# Side-chain replacements in a minibinder against UPF0301 protein SAMN05216241_10343

The target was UPF0301 protein SAMN05216241_10343 from Alphaproteobacteria.

Target sequence: MAHTEATSLTGQLLVAMPTMGDPRFERAVIYVCAHNDEGAMGLIVNKLVNALTFAELLDQVGIETEGARTDVGIHFGGPVETSRGFVLHSTDYVQEGSLQVTDEMALTATLDVLRDIAHYQGPRRHLLALGYAGWGPGQLDQEIQANGWLNVAADEELIFGTATDGTWERAIGKLGFDPSSLSGHAGHA

Starting minibinder sequence: EPFFYAIDDGDSPELRRSWAFFEREFRRAFARSGARRPAAEVPEEELWFEVKSPLIRALRRRLRR

This is the structural model for those sequences.
Amino acid sequence: MAHTEATSLTGQLLVAMPTMGDPRFERAVIYVCAHNDEGAMGLIVNKLVNALTFAELLDQVGIETEGARTDVGIHFGGPVETSRGFVLHSTDYVQEGSLQVTDEMALTATLDVLRDIAHYQGPRRHLLALGYAGWGPGQLDQEIQANGWLNVAADEELIFGTATDGTWERAIGKLGFDPSSLSGHAGHA
Amino acid sequence: EPFFYAIDDGDSPELRRSWAFFEREFRRAFARSGARRPAAEVPEEELWFEVKSPLIRALRRRLRR
Repeated sequence: MAHTEATSLTGQLLVAMPTMGDPRFERAVIYVCAHNDEGAMGLIVNKLVNALTFAELLDQVGIETEGARTDVGIHFGGPVETSRGFVLHSTDYVQEGSLQVTDEMALTATLDVLRDIAHYQGPRRHLLALGYAGWGPGQLDQEIQANGWLNVAADEELIFGTATDGTWERAIGKLGFDPSSLSGHAGHA
Repeated sequence: EPFFYAIDDGDSPELRRSWAFFEREFRRAFARSGARRPAAEVPEEELWFEVKSPLIRALRRRLRR
């Protein structure tokens, strides 16, 4: 069986294991937006940026804030290109240039998606992130083989749910593990 | 290990290659959408947005620790 797509993790979640040594990814859950022979990219779904509100972001990019919704969290999507924003979202909303990741999930980075979200015309479910996680060719495969990550099927509630503090534990639980059984370090939840 | 370290206004071949990969994925998606314009001719401003707030500098400082 020689299937390059069979090695692709596009559309899956990665769950950081204790052997992952990079503190930027400690207990991170990452949605993989693309993974192929040239590399991979994804968004951390369970870390928030508390220093910037949605209203402040809208103002910075020139979107009218009066009457706009205020209940949109901003996530730290990863350490690459942290000044750029991306919206992971349900596919009831697709625009020209949306990257459709799966039948259920798309990635859009335009001002139009922000404007639509702000005025209640956006996708049903959405996650706004600044920055992303990137891997070079073969790197994600190697990190999985070294037990840095486990992969699990995408789950709308893991990705878009509001209880981000428990997302890692719930993701581990989908794999059939008790989160406490994976602790290799003091303080692991 | 993720090989991308702290992100700042710094520049590295690895970071440029990562962004080029991301940009190619978006331009491929644009081409698949049936748009009339060639994907290569679409300005960056129509594909993604950028936040230029001083608050982004504060975020970058936290990442450099």

All structures were predicted, and every effect reflects a computed score for the interface rather than a measurement.

## The first helix and the N-terminal loop

The F21I mutant altered a first-helix phenylalanine that lay against target residues Ala34, Asn36, Glu38, Gly39, Ala40 and Met41. It underperformed in silico, and the starting sequence remained the working design. The mutant could not be placed reliably on the target. A flat ring probably covered this strand-and-loop surface better than a smaller aliphatic side chain could.

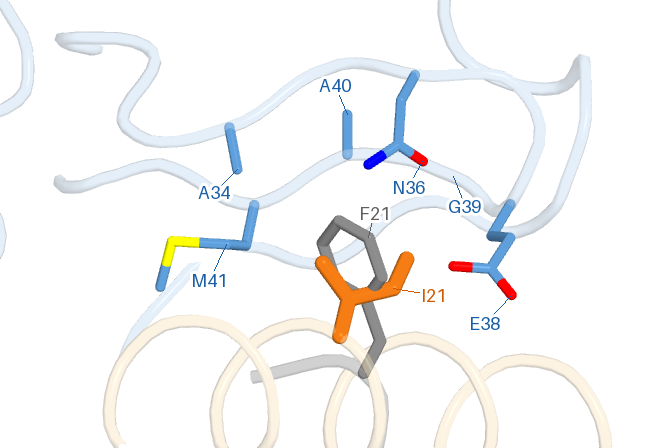
F21I, with the old side chain in gray, the new one in orange and target residues Ala34, Asn36 and Glu38 to Met41 in blue. Only one of the repeated predictions is pictured each time, with dashes for its possible hydrogen bonds; the discussion ignores those that don't recur across predictions.

F26Y added a hydroxyl to another ring on this helix, which touched target Leu99, Leu107 and Ala109. Predicted binding was weaker, and Phe26 was retained. No dependable model of the complex emerged, but burying a polar group among these nonpolar residues may have been costly.

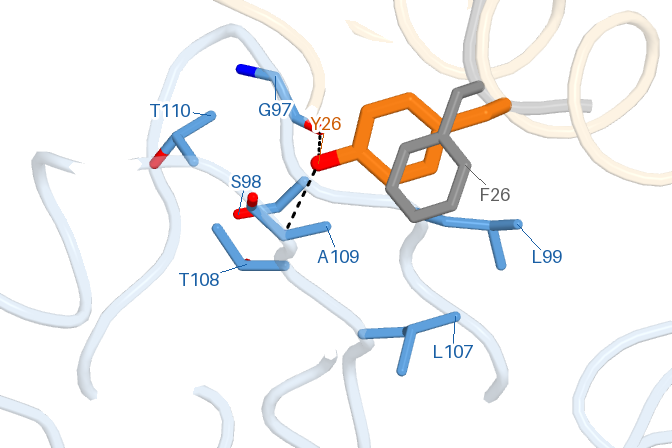
F26Y beside target Gly97 to Leu99 and Leu107 to Thr110.

In the binder's N-terminal loop, F3V replaced a residue that only grazed target Glu143. Computed binding was essentially unchanged, and the replacement was not kept. Valine brushed target Gln139 and Glu143, suggesting that neither side chain contributed much.

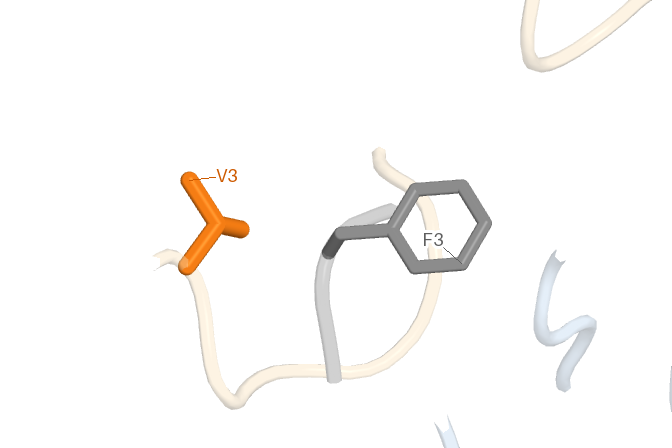
F3V, with the earlier binder superposed on the new pose and no target residue near enough to draw.

The adjacent replacement P2Y removed a proline that had no consistent contact with the target. This mutant scored about level with the working design and was set aside. The tyrosine made glancing contacts with target Gly21, Asp22 and Glu143, while binder Tyr5 settled against target Trp135. These additions apparently counted for little.

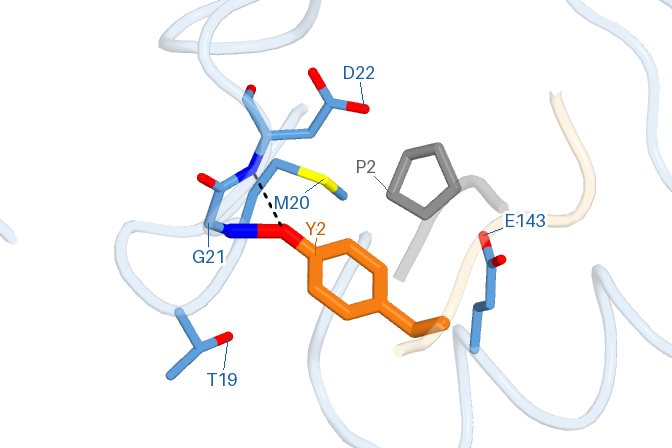
P2Y near target Thr19 to Asp22 and Glu143, with the earlier binder superposed on the new pose.

## The first helix and the loop after it

F21L+R24K changed both the ring lying on the target's Ala34 to Met41 segment and an arginine that formed a salt bridge with target Glu38. The mutant was a poorer predicted binder and was dropped. Its placement was too uncertain for contacts to be assigned. Loss of the ring would be consistent with F21I, although the effect of the lysine could not be separated.

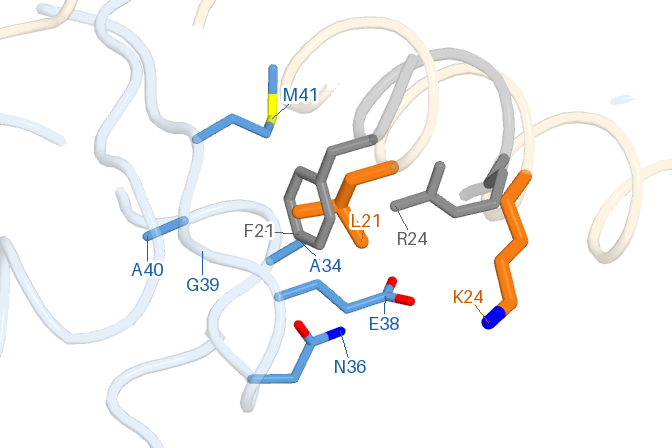
F21L+R24K with target Ala34, Asn36 and Glu38 to Met41.

In R28W+F30D, the replaced arginine had also paired with target Glu38, and the phenylalanine had rested on target Glu96 and Gly97. Computed binding went down, so neither replacement was adopted. No reliable pose was obtained. Tryptophan could not preserve the salt bridge, and aspartate would have brought a negative charge near target Glu96; either or both may have mattered.

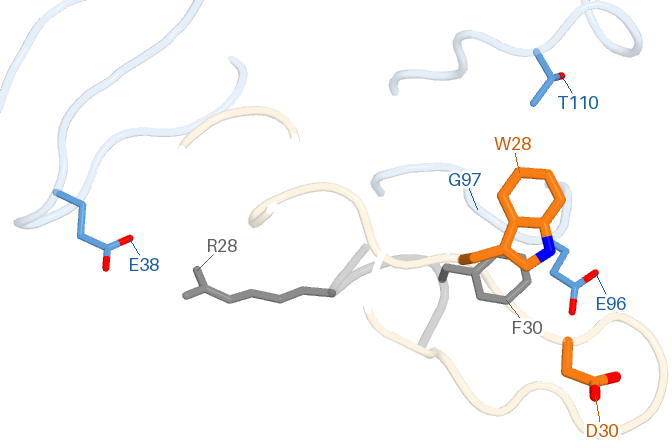
R28W+F30D superposed on the earlier design's pose, with target Glu38, Glu96, Gly97 and Thr110.

S33Y+S53T enlarged two binder serines, one in the helix against target Glu96 and one in the loop against target Gln60. The pair was inferior by the score, and both serines stayed. The bound arrangement was uncertain, leaving no contacts to explain the result or to implicate one replacement.

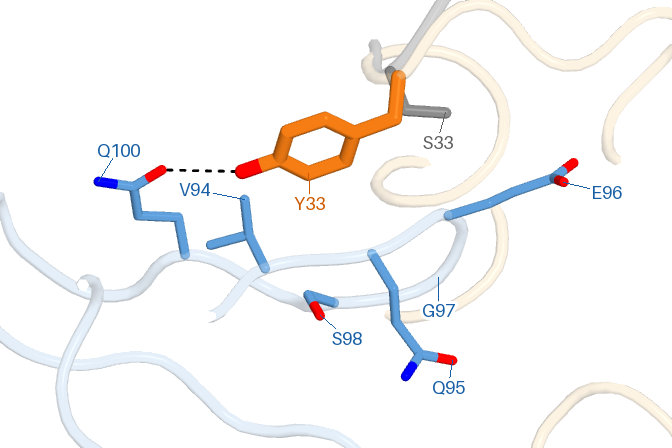
The S33Y replacement near target Val94 to Ser98 and Gln100.

F22V reduced the size of a first-helix residue that contacted target Met41, Phe86, Leu107 and Tyr132. Predicted binding was far stronger, and this mutant became the working design. Valine kept only the contacts with Met41 and Tyr132, while binder Phe26 now reached target Phe86. The aromatic ring had probably crowded the site, and the smaller side chain may have let the helix seat more comfortably despite touching fewer residues itself.

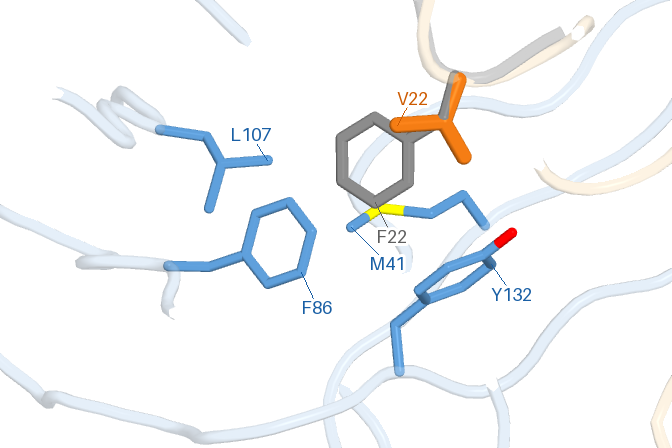
F22V among target Met41, Phe86, Leu107 and Tyr132.

On that background, F21A+F49Y removed the ring beside target Ala34 and Asn36 and added a hydroxyl to binder Phe49. This loop residue had nestled among target Val61, Gly85, Ala109, Thr110, Leu111 and Leu114, with a backbone-to-backbone hydrogen bond to Ala109. The mutant underperformed by a wide margin in silico and was discarded. It had no trustworthy pose. Lost coverage at position 21 and a polar group in a largely hydrophobic pocket were both plausible causes, but neither was isolated.

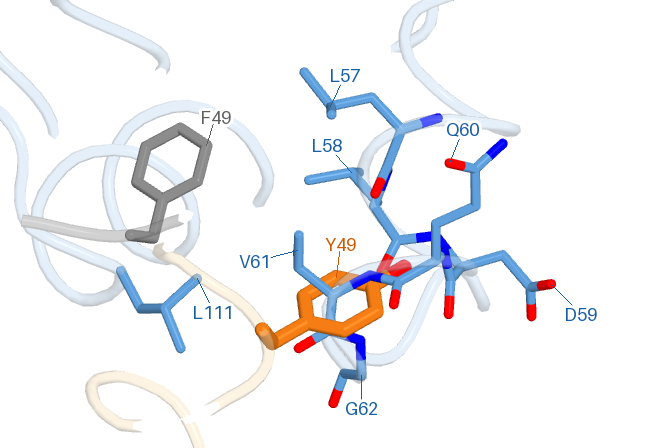
The F49Y replacement superposed on the earlier design's pose, with target Leu57 to Gly62 and Leu111.

## The contact faces of both helices

L55R placed a charge on the binder's second helix, where leucine had touched target Leu52. Predicted binding hardly moved, and the leucine was kept. The arginine formed a salt bridge with target Glu56 instead, perhaps exchanging a hydrophobic contact for an ionic one of similar value.

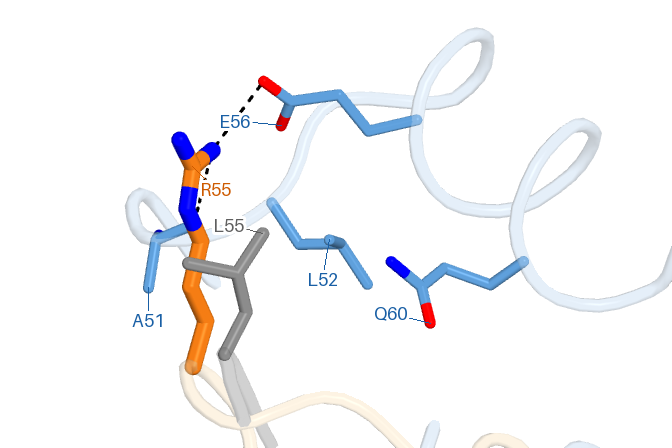
L55R with target Ala51, Leu52, Glu56 and Gln60.

V22Y put an aromatic ring in place of the valine that sat against target Met41 and Tyr132. Computed binding fell sharply, so Val22 remained. The tyrosine contacted target Met41 and Phe86. Elsewhere, binder Phe26 lost target Leu99 and binder Phe49 lost target Thr110, although binder Phe30, Trp48 and Phe49 gained other contacts. Since both phenylalanine and tyrosine ranked far below valine, bulk at this position probably disturbed the fit of the surrounding interface.

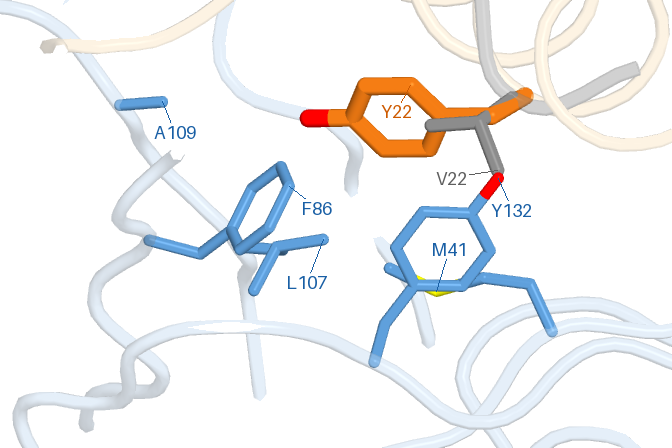
V22Y among target Met41, Phe86, Leu107, Ala109 and Tyr132.

F30L exchanged the first-helix ring resting on target Glu96 for an aliphatic side chain. The mutant was comparable by the score and was not carried forward. Leucine maintained that contact, while binder Leu55 parted from target Leu52. A nonpolar side chain thus seemed sufficient at position 30, with no need for a ring.

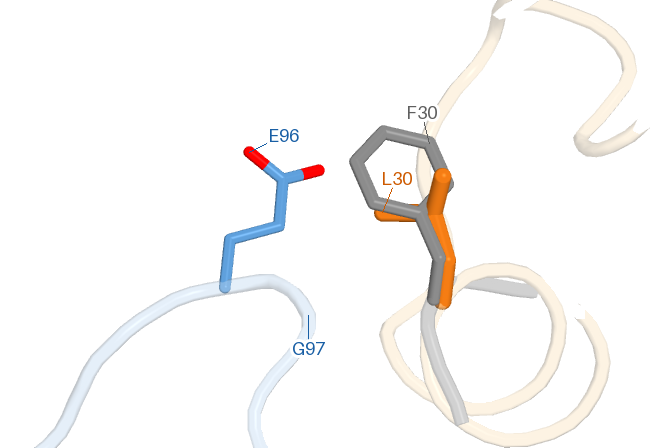
F30L beside target Glu96 and Gly97.

In the second helix, R60M replaced an arginine that was hydrogen-bonded to target Thr82. This mutant outperformed the working design in silico and took its place. Methionine lay against target Val49, Phe76, Thr82 and Leu130, a mostly hydrophobic patch that likely suited a flexible, uncharged side chain. Binder Leu55 lost target Leu52, but binder Ile56 met target Gln60, binder Phe4 met target Trp135, and binder Phe3 gained a backbone hydrogen bond with target Gln139. These shifts may also have contributed.

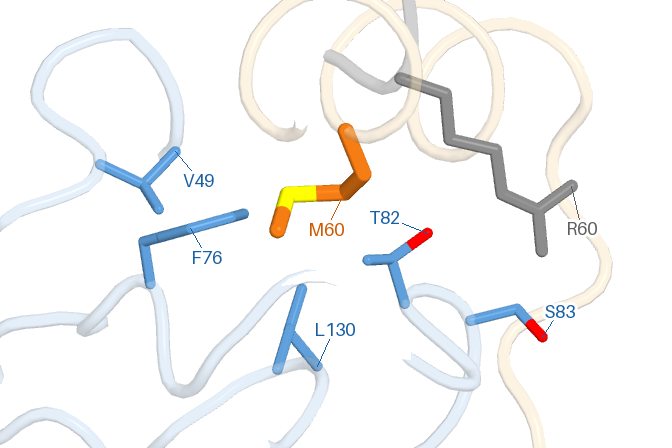
R60M with target Val49, Phe76, Thr82, Ser83 and Leu130.

## The first helix and its flanking loops

L15A+W48F trimmed a first-helix leucine that touched target Val80 and a loop tryptophan that touched target Ala109. The result was a better predicted binder, and both replacements entered the working design. Ala15 only skimmed target Val80 and Tyr132, whereas Phe48 contacted target Phe86 as well as Ala109. Binder Ile7 picked up target Val80, and binder Glu44 formed a salt bridge with target Arg84. Meanwhile, binder Phe4 lost target Phe25 and Trp135, and binder Phe21 lost target Met41. Smaller side chains may have eased the fit around the target's Val80 to Phe86 segment, but neither replacement could be credited alone.

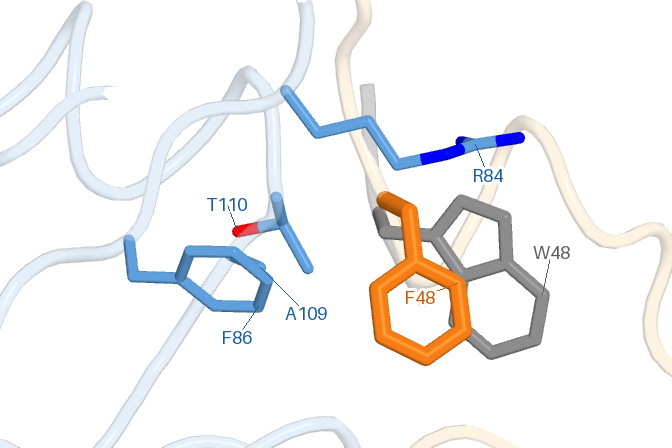
The W48F replacement with target Arg84, Phe86, Ala109 and Thr110.

F4A removed a ring from the N-terminal loop, where it had leaned on target Asp22. Computed binding stayed about the same, and the working design was left unaltered. Alanine made only faint contact with target Gln139 and Glu143. Binder Asp8 gained a salt bridge with target Arg24, and binder Val51 lost target Leu57. The ring may have contributed little, or these changes may have offset one another.

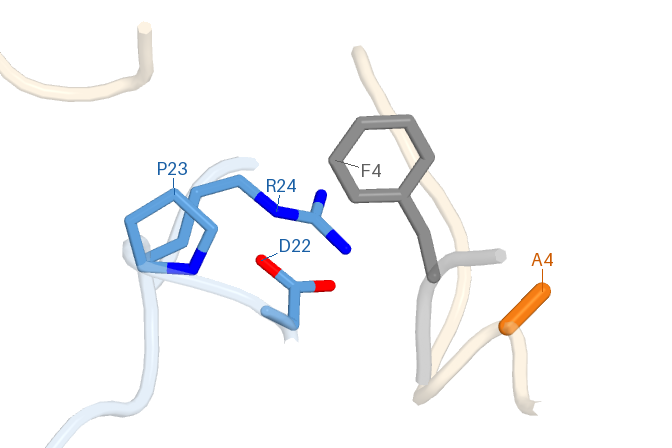
F4A near target Asp22, Pro23 and Arg24.

## The whole interface

The best design overall carried L15A+F22V+W48F+R60M. Its predicted binding was far stronger than that of the starting sequence, and its interface was modelled with confidence.

Final sequence: EPFFYAIDDGDSPEARRSWAFVEREFRRAFARSGARRPAAEVPEEELFFEVKSPLIRALMRRLRR

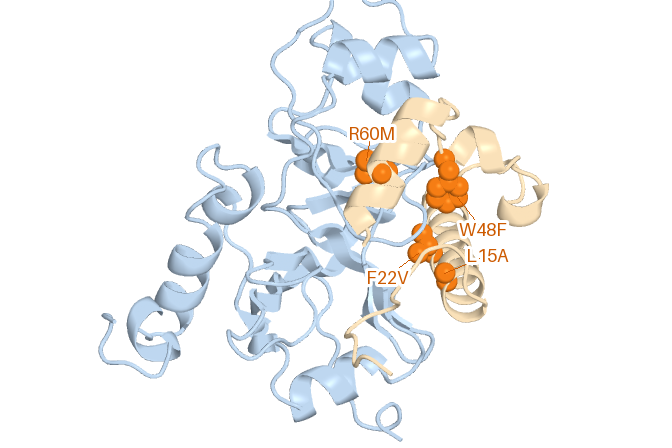
The final complex, with the target in pale blue, the binder in pale orange and side chains that differ from the start as orange spheres.

On the first helix, the predictions favored a compact valine at position 22, against target Met41 and Tyr132, with phenylalanines nearby. Binder Phe21 covered the target surface from Ala34 to Ala40, and binder Phe26 met target Phe86, Leu99 and Leu107. In the following loop, the favored design placed Phe48, introduced together with Ala15, against target Phe86 and Ala109, and kept Phe49 among target Val61, Leu111 and Leu114. On the second helix, methionine was preferred to arginine at position 60, facing target Val49, Phe76 and Leu130.

Modelled polar contacts accompanied this packing, although none was tested in isolation. Binder Arg24 and Arg28 paired with target Glu38, binder Ser18 and Trp19 hydrogen-bonded to target Tyr132, and the backbones of binder Ile7, Phe49 and Val51 bonded to those of target Gly134, Ala109 and Ser83, respectively.

Binder positions 2, 3, 4, 30 and 55 each tolerated a replacement without benefit. The predictions disfavored an aromatic ring at position 22, loss of the ring at 21 and an added hydroxyl at 26. Lys24, Trp28, Asp30, Tyr33, Tyr49 and Thr53 in the binder also warranted caution, though each appeared only in a double mutant.